# Recognition of PqqD by a helical minibinder

A tryptophan projects from a helix of the target, the coenzyme PQQ synthesis protein D (PqqD) of Paludibacterium, beside a nonpolar patch bordered by charged side chains. A 92-residue minibinder is designed against this surface. Structures and binding outcomes alike come from computation, and none has been measured.

Target sequence: MEHDNPLDTVYEVNAKLDYEVDDRRIVTILRKQDHWIQRFARKLKLRIPAYRRTTMDDYASFVFLSIDGKRSVQDIGEVLAAQYGEQANPLFERLLVFLNHIEKSERFIVKKAVPHG

Starting binder: NLSIKDVMVKLIEGAGGIFTKKRIKKILKDLKKFLKKRYKDNKKLYKKFVKIIDQFEEEVLEMLEKGASNEELEEMFYEFKNLLADFEEQNQ

Folding the sequences together gives this model.
Amino acid sequence: MEHDNPLDTVYEVNAKLDYEVDDRRIVTILRKQDHWIQRFARKLKLRIPAYRRTTMDDYASFVFLSIDGKRSVQDIGEVLAAQYGEQANPLFERLLVFLNHIEKSERFIVKKAVPHG
Amino acid sequence: NLSIKDVMVKLIEGAGGIFTKKRIKKILKDLKKFLKKRYKDNKKLYKKFVKIIDQFEEEVLEMLEKGASNEELEEMFYEFKNLLADFEEQNQ
Repeated sequence: MEHDNPLDTVYEVNAKLDYEVDDRRIVTILRKQDHWIQRFARKLKLRIPAYRRTTMDDYASFVFLSIDGKRSVQDIGEVLAAQYGEQANPLFERLLVFLNHIEKSERFIVKKAVPHG
Repeated sequence: NLSIKDVMVKLIEGAGGIFTKKRIKKILKDLKKFLKKRYKDNKKLYKKFVKIIDQFEEEVLEMLEKGASNEELEEMFYEFKNLLADFEEQNQ
């Protein structure tokens, strides 16, 4: 719904996504390359890794680990503010930009279907 | 100063989740236009991008002809986005 408040959105982690969390709670996303893209790259003599590794910084890791299929963006913002205080500002502008990026550009997360209770 | 990834995401989203032959060709044509401007002073690199894009066009149109779903075709575009970004980074 285009008119819904974006702070009410609930995300969940893409079910196909593998990730690691280290002892400092830093997230590294591990994404296996599809078989066809590997063949395509070999045909053109291009170098691509068998796995793509993306290590998130402290803020990104905290936000990613807060996504549980239950918390709305509003809920995530509240825990983010509690953890980082002023360093999270501008709270919802920064959070929404980040969530949109990891949803649309990276496809790490997806919007949960219609929240009905 | 948009990145290749940013441009690709915009172009993919412009298809509206439906990947016809016409829309696929338009995405790839617009991508070539962007790269031509970006690499106007490096024709050798631009030609390498065009070769890669033309081979991808062949692959994705073949998958469309075989009846691949819009979701499968979209996934191919996102994988291709990442490959192009890697290629650009390796060839700066």

Binder helices 3 and 4 initially cover the target's Trp36, Ile37, Phe40, Ala41, Leu44, Leu46 and Ile48, while acidic binder residues pair with the target's Arg52 and Arg107. Each step makes substitutions in the template, meaning the best binder so far, and is judged against it.

## Step 1. E79Y

Binder Glu79, in helix 4, rests against the target's Ile37. With E79Y in place, predicted binding falls. The tyrosine contacts target Asp34 as well as Ile37, but the salt bridge from binder Glu75 to target Arg107 disappears. The ring may be too bulky for this position. The template is unchanged.

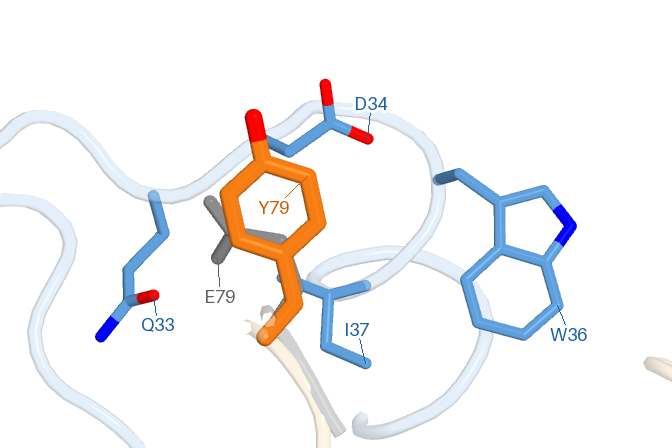
E79Y beside target Asp34, Trp36 and Ile37, with the old side chain gray, the new one orange and target residues blue. The close-ups each come from a single predicted structure, whose polar contacts are dashed; the description keeps to bonds found in a majority of the models.

## Step 2. E13I/N82K

Binder Glu13, in helix 1, grazes target Lys104, and Asn82, in helix 4, lies against target Arg52. If the binder is given E13I/N82K, it is expected to bind about as well as before. Ile13 packs against Lys104. Lys82 makes a backbone hydrogen bond with Arg52 but brings positive charge near it and target Arg31, so gains and repulsion may cancel. Neither substitution is kept.

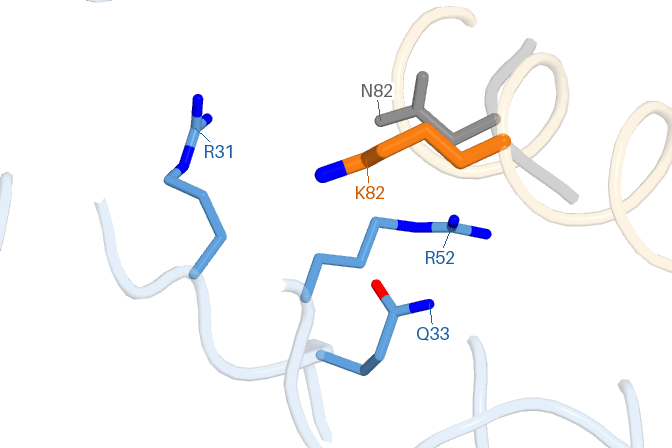
N82K with target Arg31, Gln33 and Arg52.

## Step 3. N82V/Q90Y

Binder Asn82 contacts target Arg52, while Gln90, late in helix 4, hydrogen-bonds to the backbone of target Arg47. The N82V/Q90Y pair reduces predicted affinity. Val82 meets target Arg31, and Tyr90 engages target Arg47 and Pro49. However, binder Glu74 and Tyr78 lose polar links to target Arg107 and Lys104, suggesting that contact at one end costs fit at the other. The template stands.

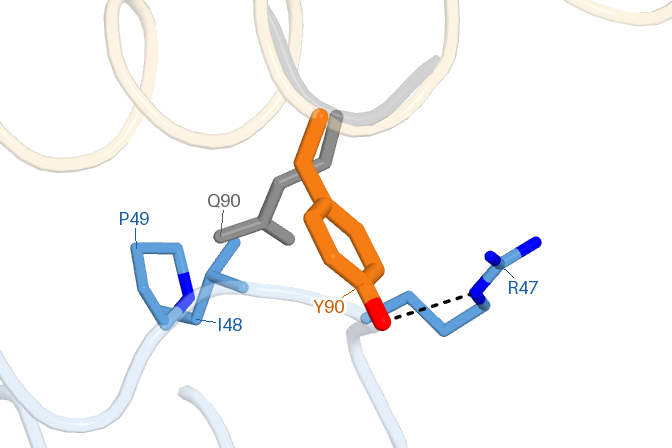
Q90Y near target Arg47, Ile48 and Pro49, with the old binder superimposed on the new pose.

## Step 4. F87M/Q90L

In binder helix 4, Phe87 covers target Leu46, and Gln90 bonds to the backbone of target Arg47. In silico, F87M/Q90L should lower affinity sharply. The variant cannot be placed reliably on the target, so its contacts are unknown. Losing an aromatic ring and a hydrogen-bonding amide together may loosen this end of the helix. The pair is discarded.

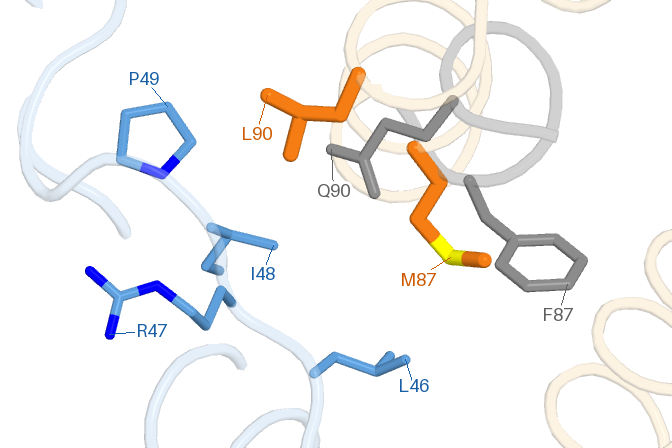
F87M and Q90L with target Leu46, Arg47, Ile48 and Pro49.

## Step 5. E13M/F80W

Binder Glu13 skims target Lys104, and Phe80, in helix 4, sits on target Phe40. When E13M/F80W is assessed, it is predicted to bind about as strongly as the template. Met13 leans on Lys104, and Trp80 additionally reaches target Ile37. Binder Ile52 and Gln55 lose touch with target Leu46 and Leu44, so the larger ring may merely redistribute packing. The template stays.

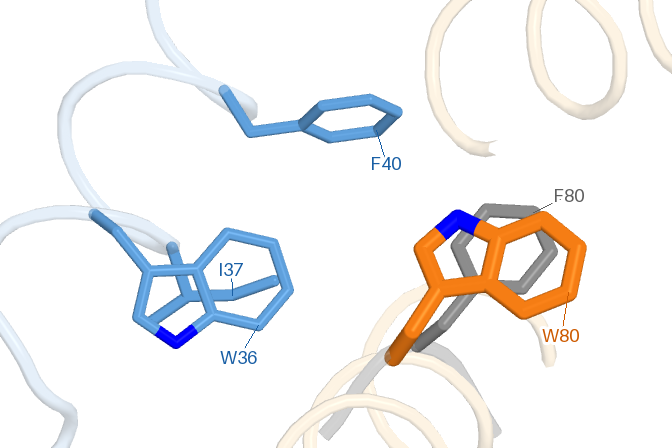
F80W with target Trp36, Ile37 and Phe40.

## Step 6. F56S/D86E

Binder Phe56, in helix 3, spans target Trp36 and Phe40, and Asp86, in helix 4, pairs with target Arg52. F56S/D86E probably leaves the modelled binder less tightly bound. Glu86 preserves the salt bridge and reaches target Ile48 and Pro49, whereas Ser56 touches only Phe40. Lost aromatic packing on Trp36 is a plausible cause, though the substitutions are not separated. Neither is retained.

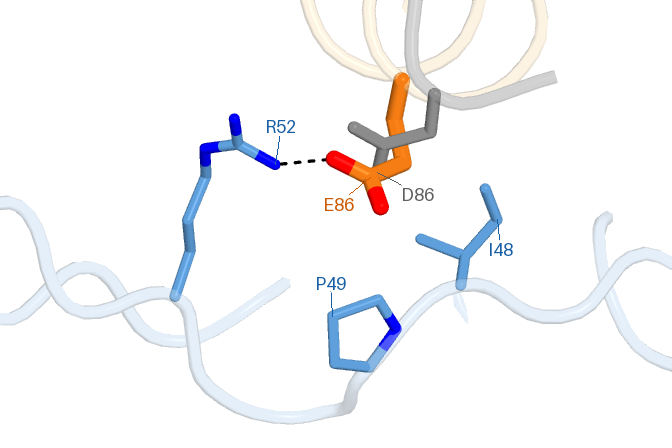
D86E with target Ile48, Pro49 and Arg52.

## Step 7. K51I/E79Q

Binder Lys51, in helix 3, brushes target Leu44, and Glu79 contacts target Ile37. With K51I/E79Q in place, computed binding rises. Ile51 makes no consistent target contact, while Gln79 hydrogen-bonds to target Asp34 and Trp36. A neutral amide can donate to an aspartate that glutamate would repel, and is slimmer than tyrosine. This may explain the gain, although Ile51 could contribute. The variant becomes the template.

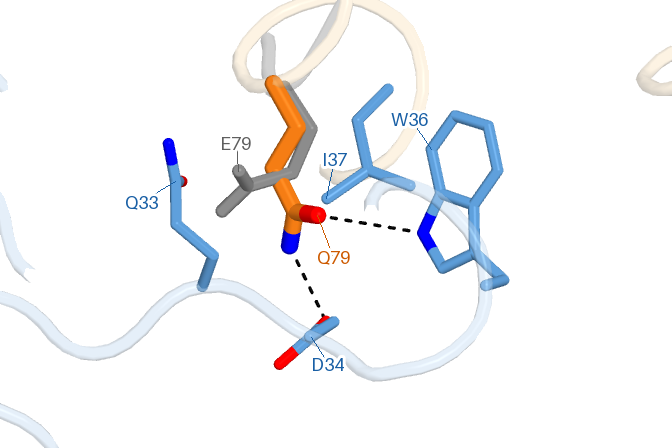
E79Q with target Gln33, Asp34, Trp36 and Ile37.

## Step 8. F56I/Y78Q

Binder Phe56 packs against target Trp36 and Phe40, and Tyr78, in helix 4, against target Arg107. Given F56I/Y78Q, the binder is expected to bind the target worse. Gln78 still meets Arg107, but Ile56, like serine earlier, misses Trp36, and binder Gln79 loses its bond to that residue. Position 56 may need a ring's reach, although removing the tyrosine could also matter. The template is unaltered.

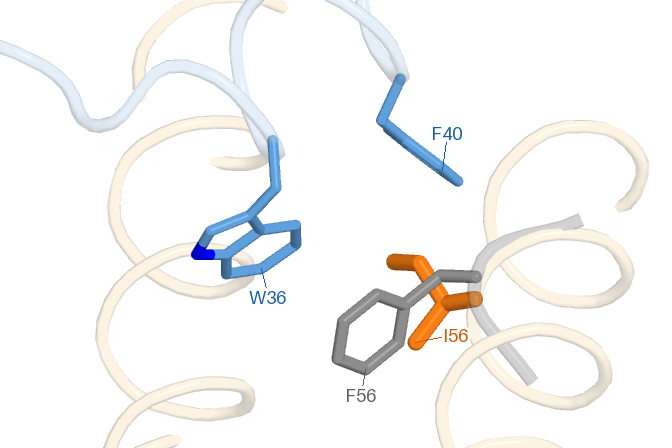
F56I with target Trp36 and Phe40.

## Step 9. I52V/D86N

Binder Ile52, in helix 3, touches target Phe40, Leu44 and Leu46, and Asp86 forms a salt bridge with target Arg52. The I52V/D86N pair greatly reduces predicted affinity. Val52 falls short of Leu46, and Asn86 has no lasting target contact. Because glutamate preserved the bridge and asparagine does not, lost charge is a likely contributor, perhaps compounded by thinner packing. Both substitutions are dropped.

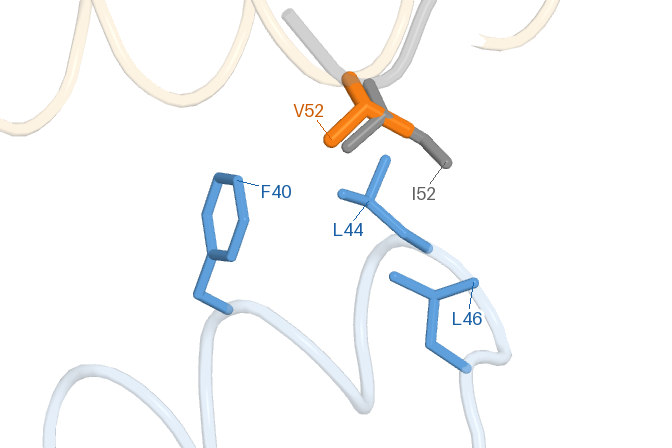
I52V with target Phe40, Leu44 and Leu46.

## Step 10. E75D

In the current template, Glu75 of binder helix 4 lies near the like-charged target Asp34. In silico, E75D should raise affinity. Asp75 forms a salt bridge with target Arg107, and binder Gln79 exchanges its hydrogen bond to target Trp36 for one to the Asp34 backbone. Shortening the side chain by one methylene apparently positions the same charge more favorably. E75D joins the template.

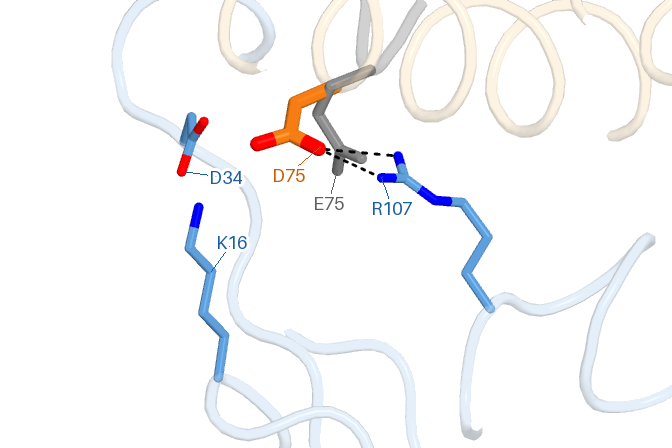
E75D with target Lys16, Asp34 and Arg107.

## Step 11. E13R/L83F

Binder Glu13 now pairs with target Lys104, and Leu83, in helix 4, contacts target Ile37, Phe40, Leu46 and Ile48. On assessment, the E13R/L83F variant is predicted to bind more strongly than the template. Arg13 still rests on Lys104, without the salt bridge. Phe83 extends its packing to target Ala41 and Leu44, while binder Ile52 relinquishes Phe40 and Leu46. Fuller coverage by the ring is the likelier explanation, though it is not tested alone. Both substitutions are carried forward.

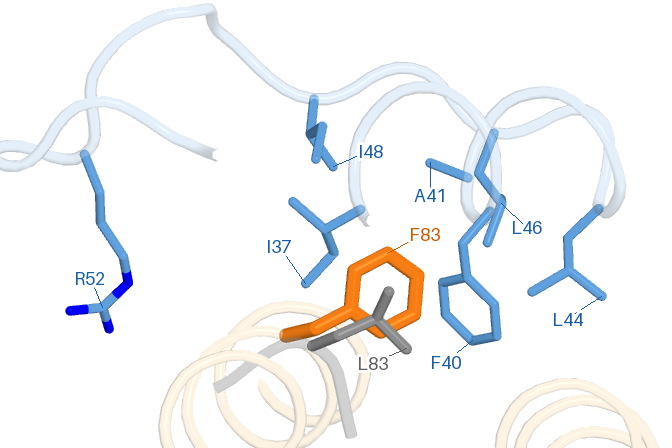
L83F among target Ile37, Phe40, Ala41, Leu44, Leu46 and Ile48.

## Step 12. Y78F

Binder Tyr78 lies against target Arg107 and hydrogen-bonds to the backbone of target Lys104. Y78F probably leaves the modelled binder bound just as tightly. Phe78 keeps the Arg107 contact, while binder Arg13 takes up a bond to the Lys104 backbone and binder Glu74 pairs with Arg107. The hydroxyl seems dispensable, perhaps because other residues compensate. The template keeps tyrosine.

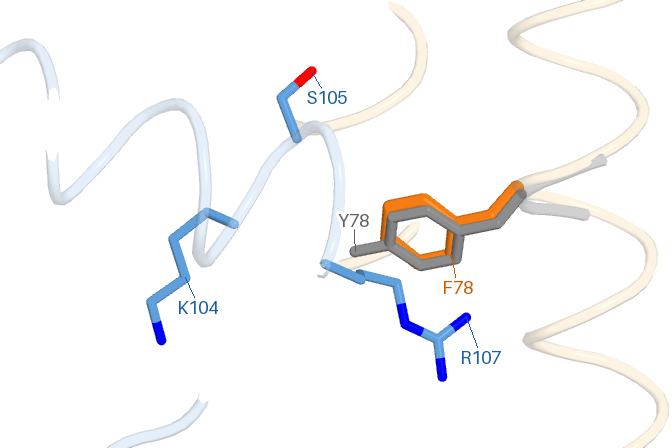
Y78F with target Lys104, Ser105 and Arg107.

## Step 13. Q55E/K81R

Binder Gln55, in helix 3, lies over target Phe40 and Leu44, and Lys81, in helix 4, bonds to the backbone of target Ser105. With Q55E/K81R in place, predicted binding falls steeply. Glu55 keeps the packing, and Arg81 adds links to target Ser105 and Glu106 while approaching the like-charged target Arg31. The contacts do not readily explain so large a loss, but stripping water from a carboxylate beside nonpolar residues may be costly. The template stands.

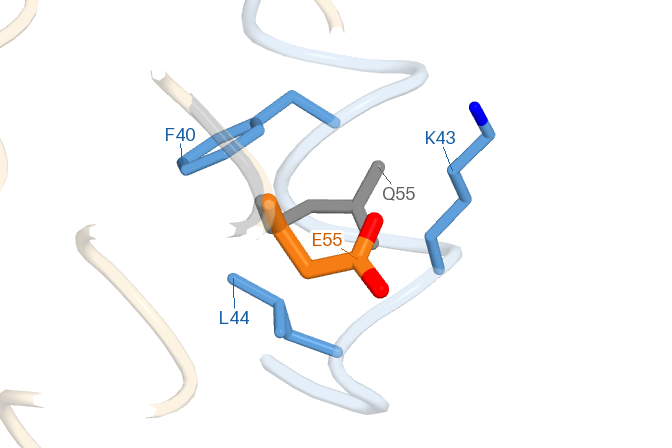
Q55E with target Phe40, Lys43 and Leu44.

## Step 14. I51K/K81R

Binder Ile51 makes only glancing contact with target Leu44, and Lys81 bonds to the target's Ser105 backbone. If the binder is given I51K/K81R, it is expected to bind worse. Lys51 remains peripheral. Arg81 again engages target Ser105 and Glu106, but binder Tyr78 and Gln79 lose bonds to the target backbone. Arginine may disturb the seating of helix 4, though the reversion at position 51 could share responsibility. Neither is adopted.

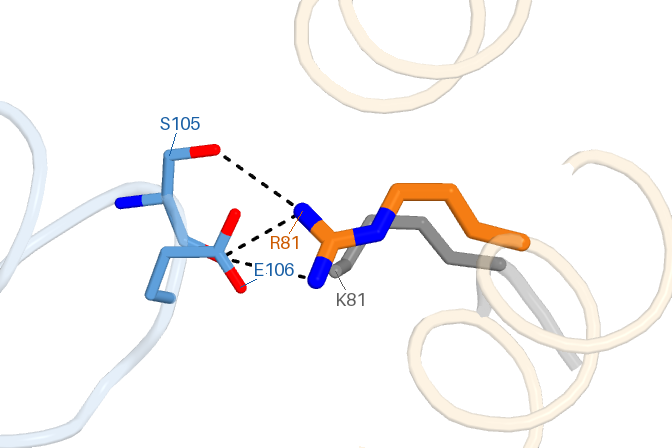
K81R with target Ser105 and Glu106.

## Step 15. V9I/F83L

Binder Val9, in helix 1, touches target Lys104 and Ser105, and Phe83 covers the target's nonpolar patch. The V9I/F83L pair reduces computed affinity. Ile9 retains only Ser105, and Leu83 gives up target Ala41 and Leu44. This fits a preference for phenylalanine at position 83, although Ile9 may also be unfavorable. The template is retained.

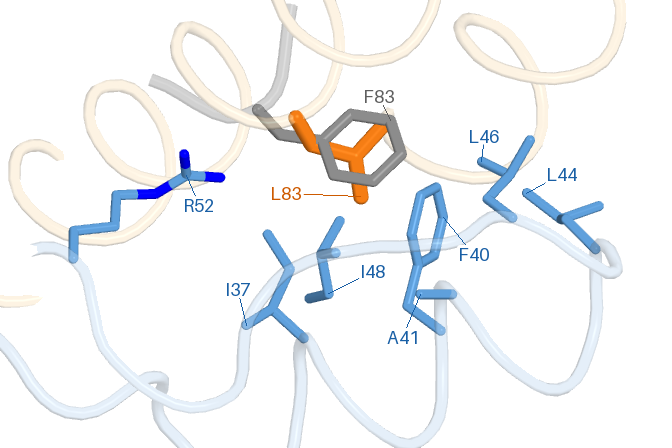
F83L among target Ile37, Phe40, Ala41, Leu44, Leu46 and Ile48.

## Step 16. M76L

Binder Met76, in helix 4, rests on target Trp36. In silico, M76L should lower affinity. Leu76 still touches Trp36, but binder Gln79 loses its hydrogen bonds to target Asp34. Flexible, unbranched methionine may fit against the indole in a way that branched leucine cannot without shifting its neighbors. Methionine stays.

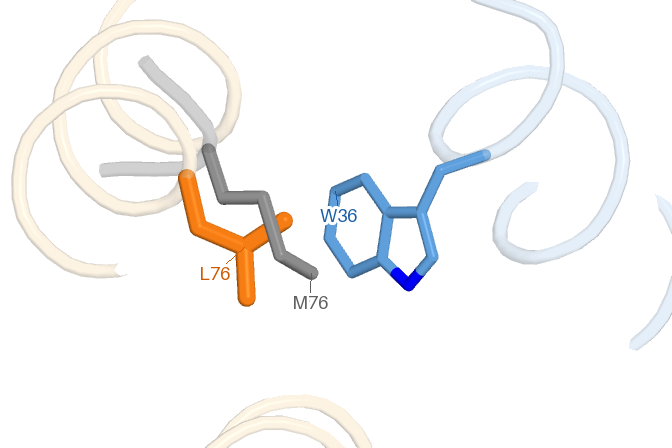
M76L beside target Trp36.

## Step 17. R13E/M63F

Binder Arg13 contacts target Lys104, while Met63, in helix 3, has no consistent partner on the target. When R13E/M63F is assessed, it is predicted to bind about as strongly as the template. Glu13 only grazes Lys104, and Phe63 reaches target Trp36. Either both changes matter little or they offset each other. The template is unchanged.

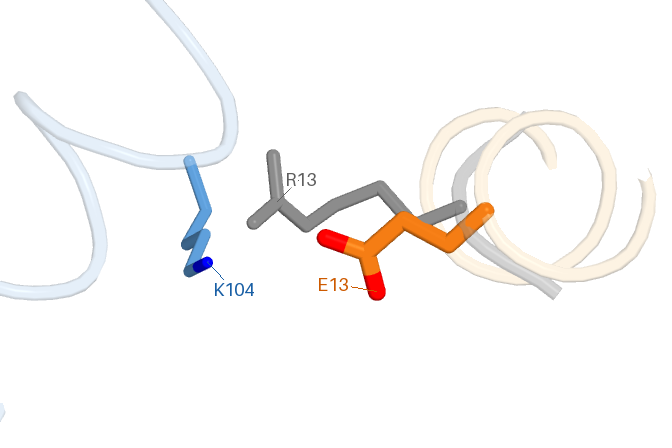
R13E beside target Lys104.

## The resulting binder

The best design is the template from step 11, carrying E13R/K51I/E75D/E79Q/L83F. Its interface is modelled with confidence, and it is predicted to bind far better than the starting binder.

Final binder: NLSIKDVMVKLIRGAGGIFTKKRIKKILKDLKKFLKKRYKDNKKLYKKFVIIIDQFEEEVLEMLEKGASNEELEDMFYQFKNFLADFEEQNQ

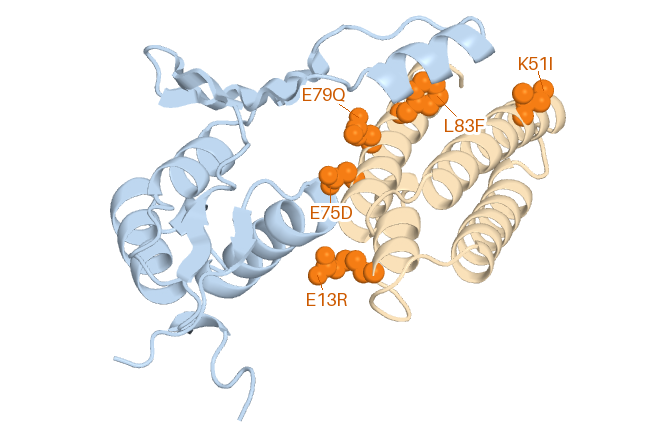
The final complex, with the target pale blue, the binder pale orange and side chains that differ from the start as orange spheres.

## What the target asks of a binder

The predictions favor a well-filled nonpolar center. Binder Phe83 spans the target's patch from Ile37 to Ile48, Phe56 covers Trp36 and Phe40, and flexible Met76 fits against Trp36. Binder Ile52, Phe80 and Phe87 complete the packing.

Around this center, the models favor precisely placed polar groups on the binder: a short acid at position 75 for target Arg107, a neutral amide at 79 for target Asp34, and an acid at 86 for target Arg52. Position 13 appears tolerant, and position 78 can do without its hydroxyl.

The predictions disfavor binder Tyr79 and Leu76, each tested alone. Paired substitutions argue, less conclusively, against shrinking positions 52, 56 or 83, neutralizing 86, replacing Phe87 and Gln90 together, or introducing Glu55 or Arg81. Added contacts alone do not ensure better predicted binding, since they often come at the expense of existing ones.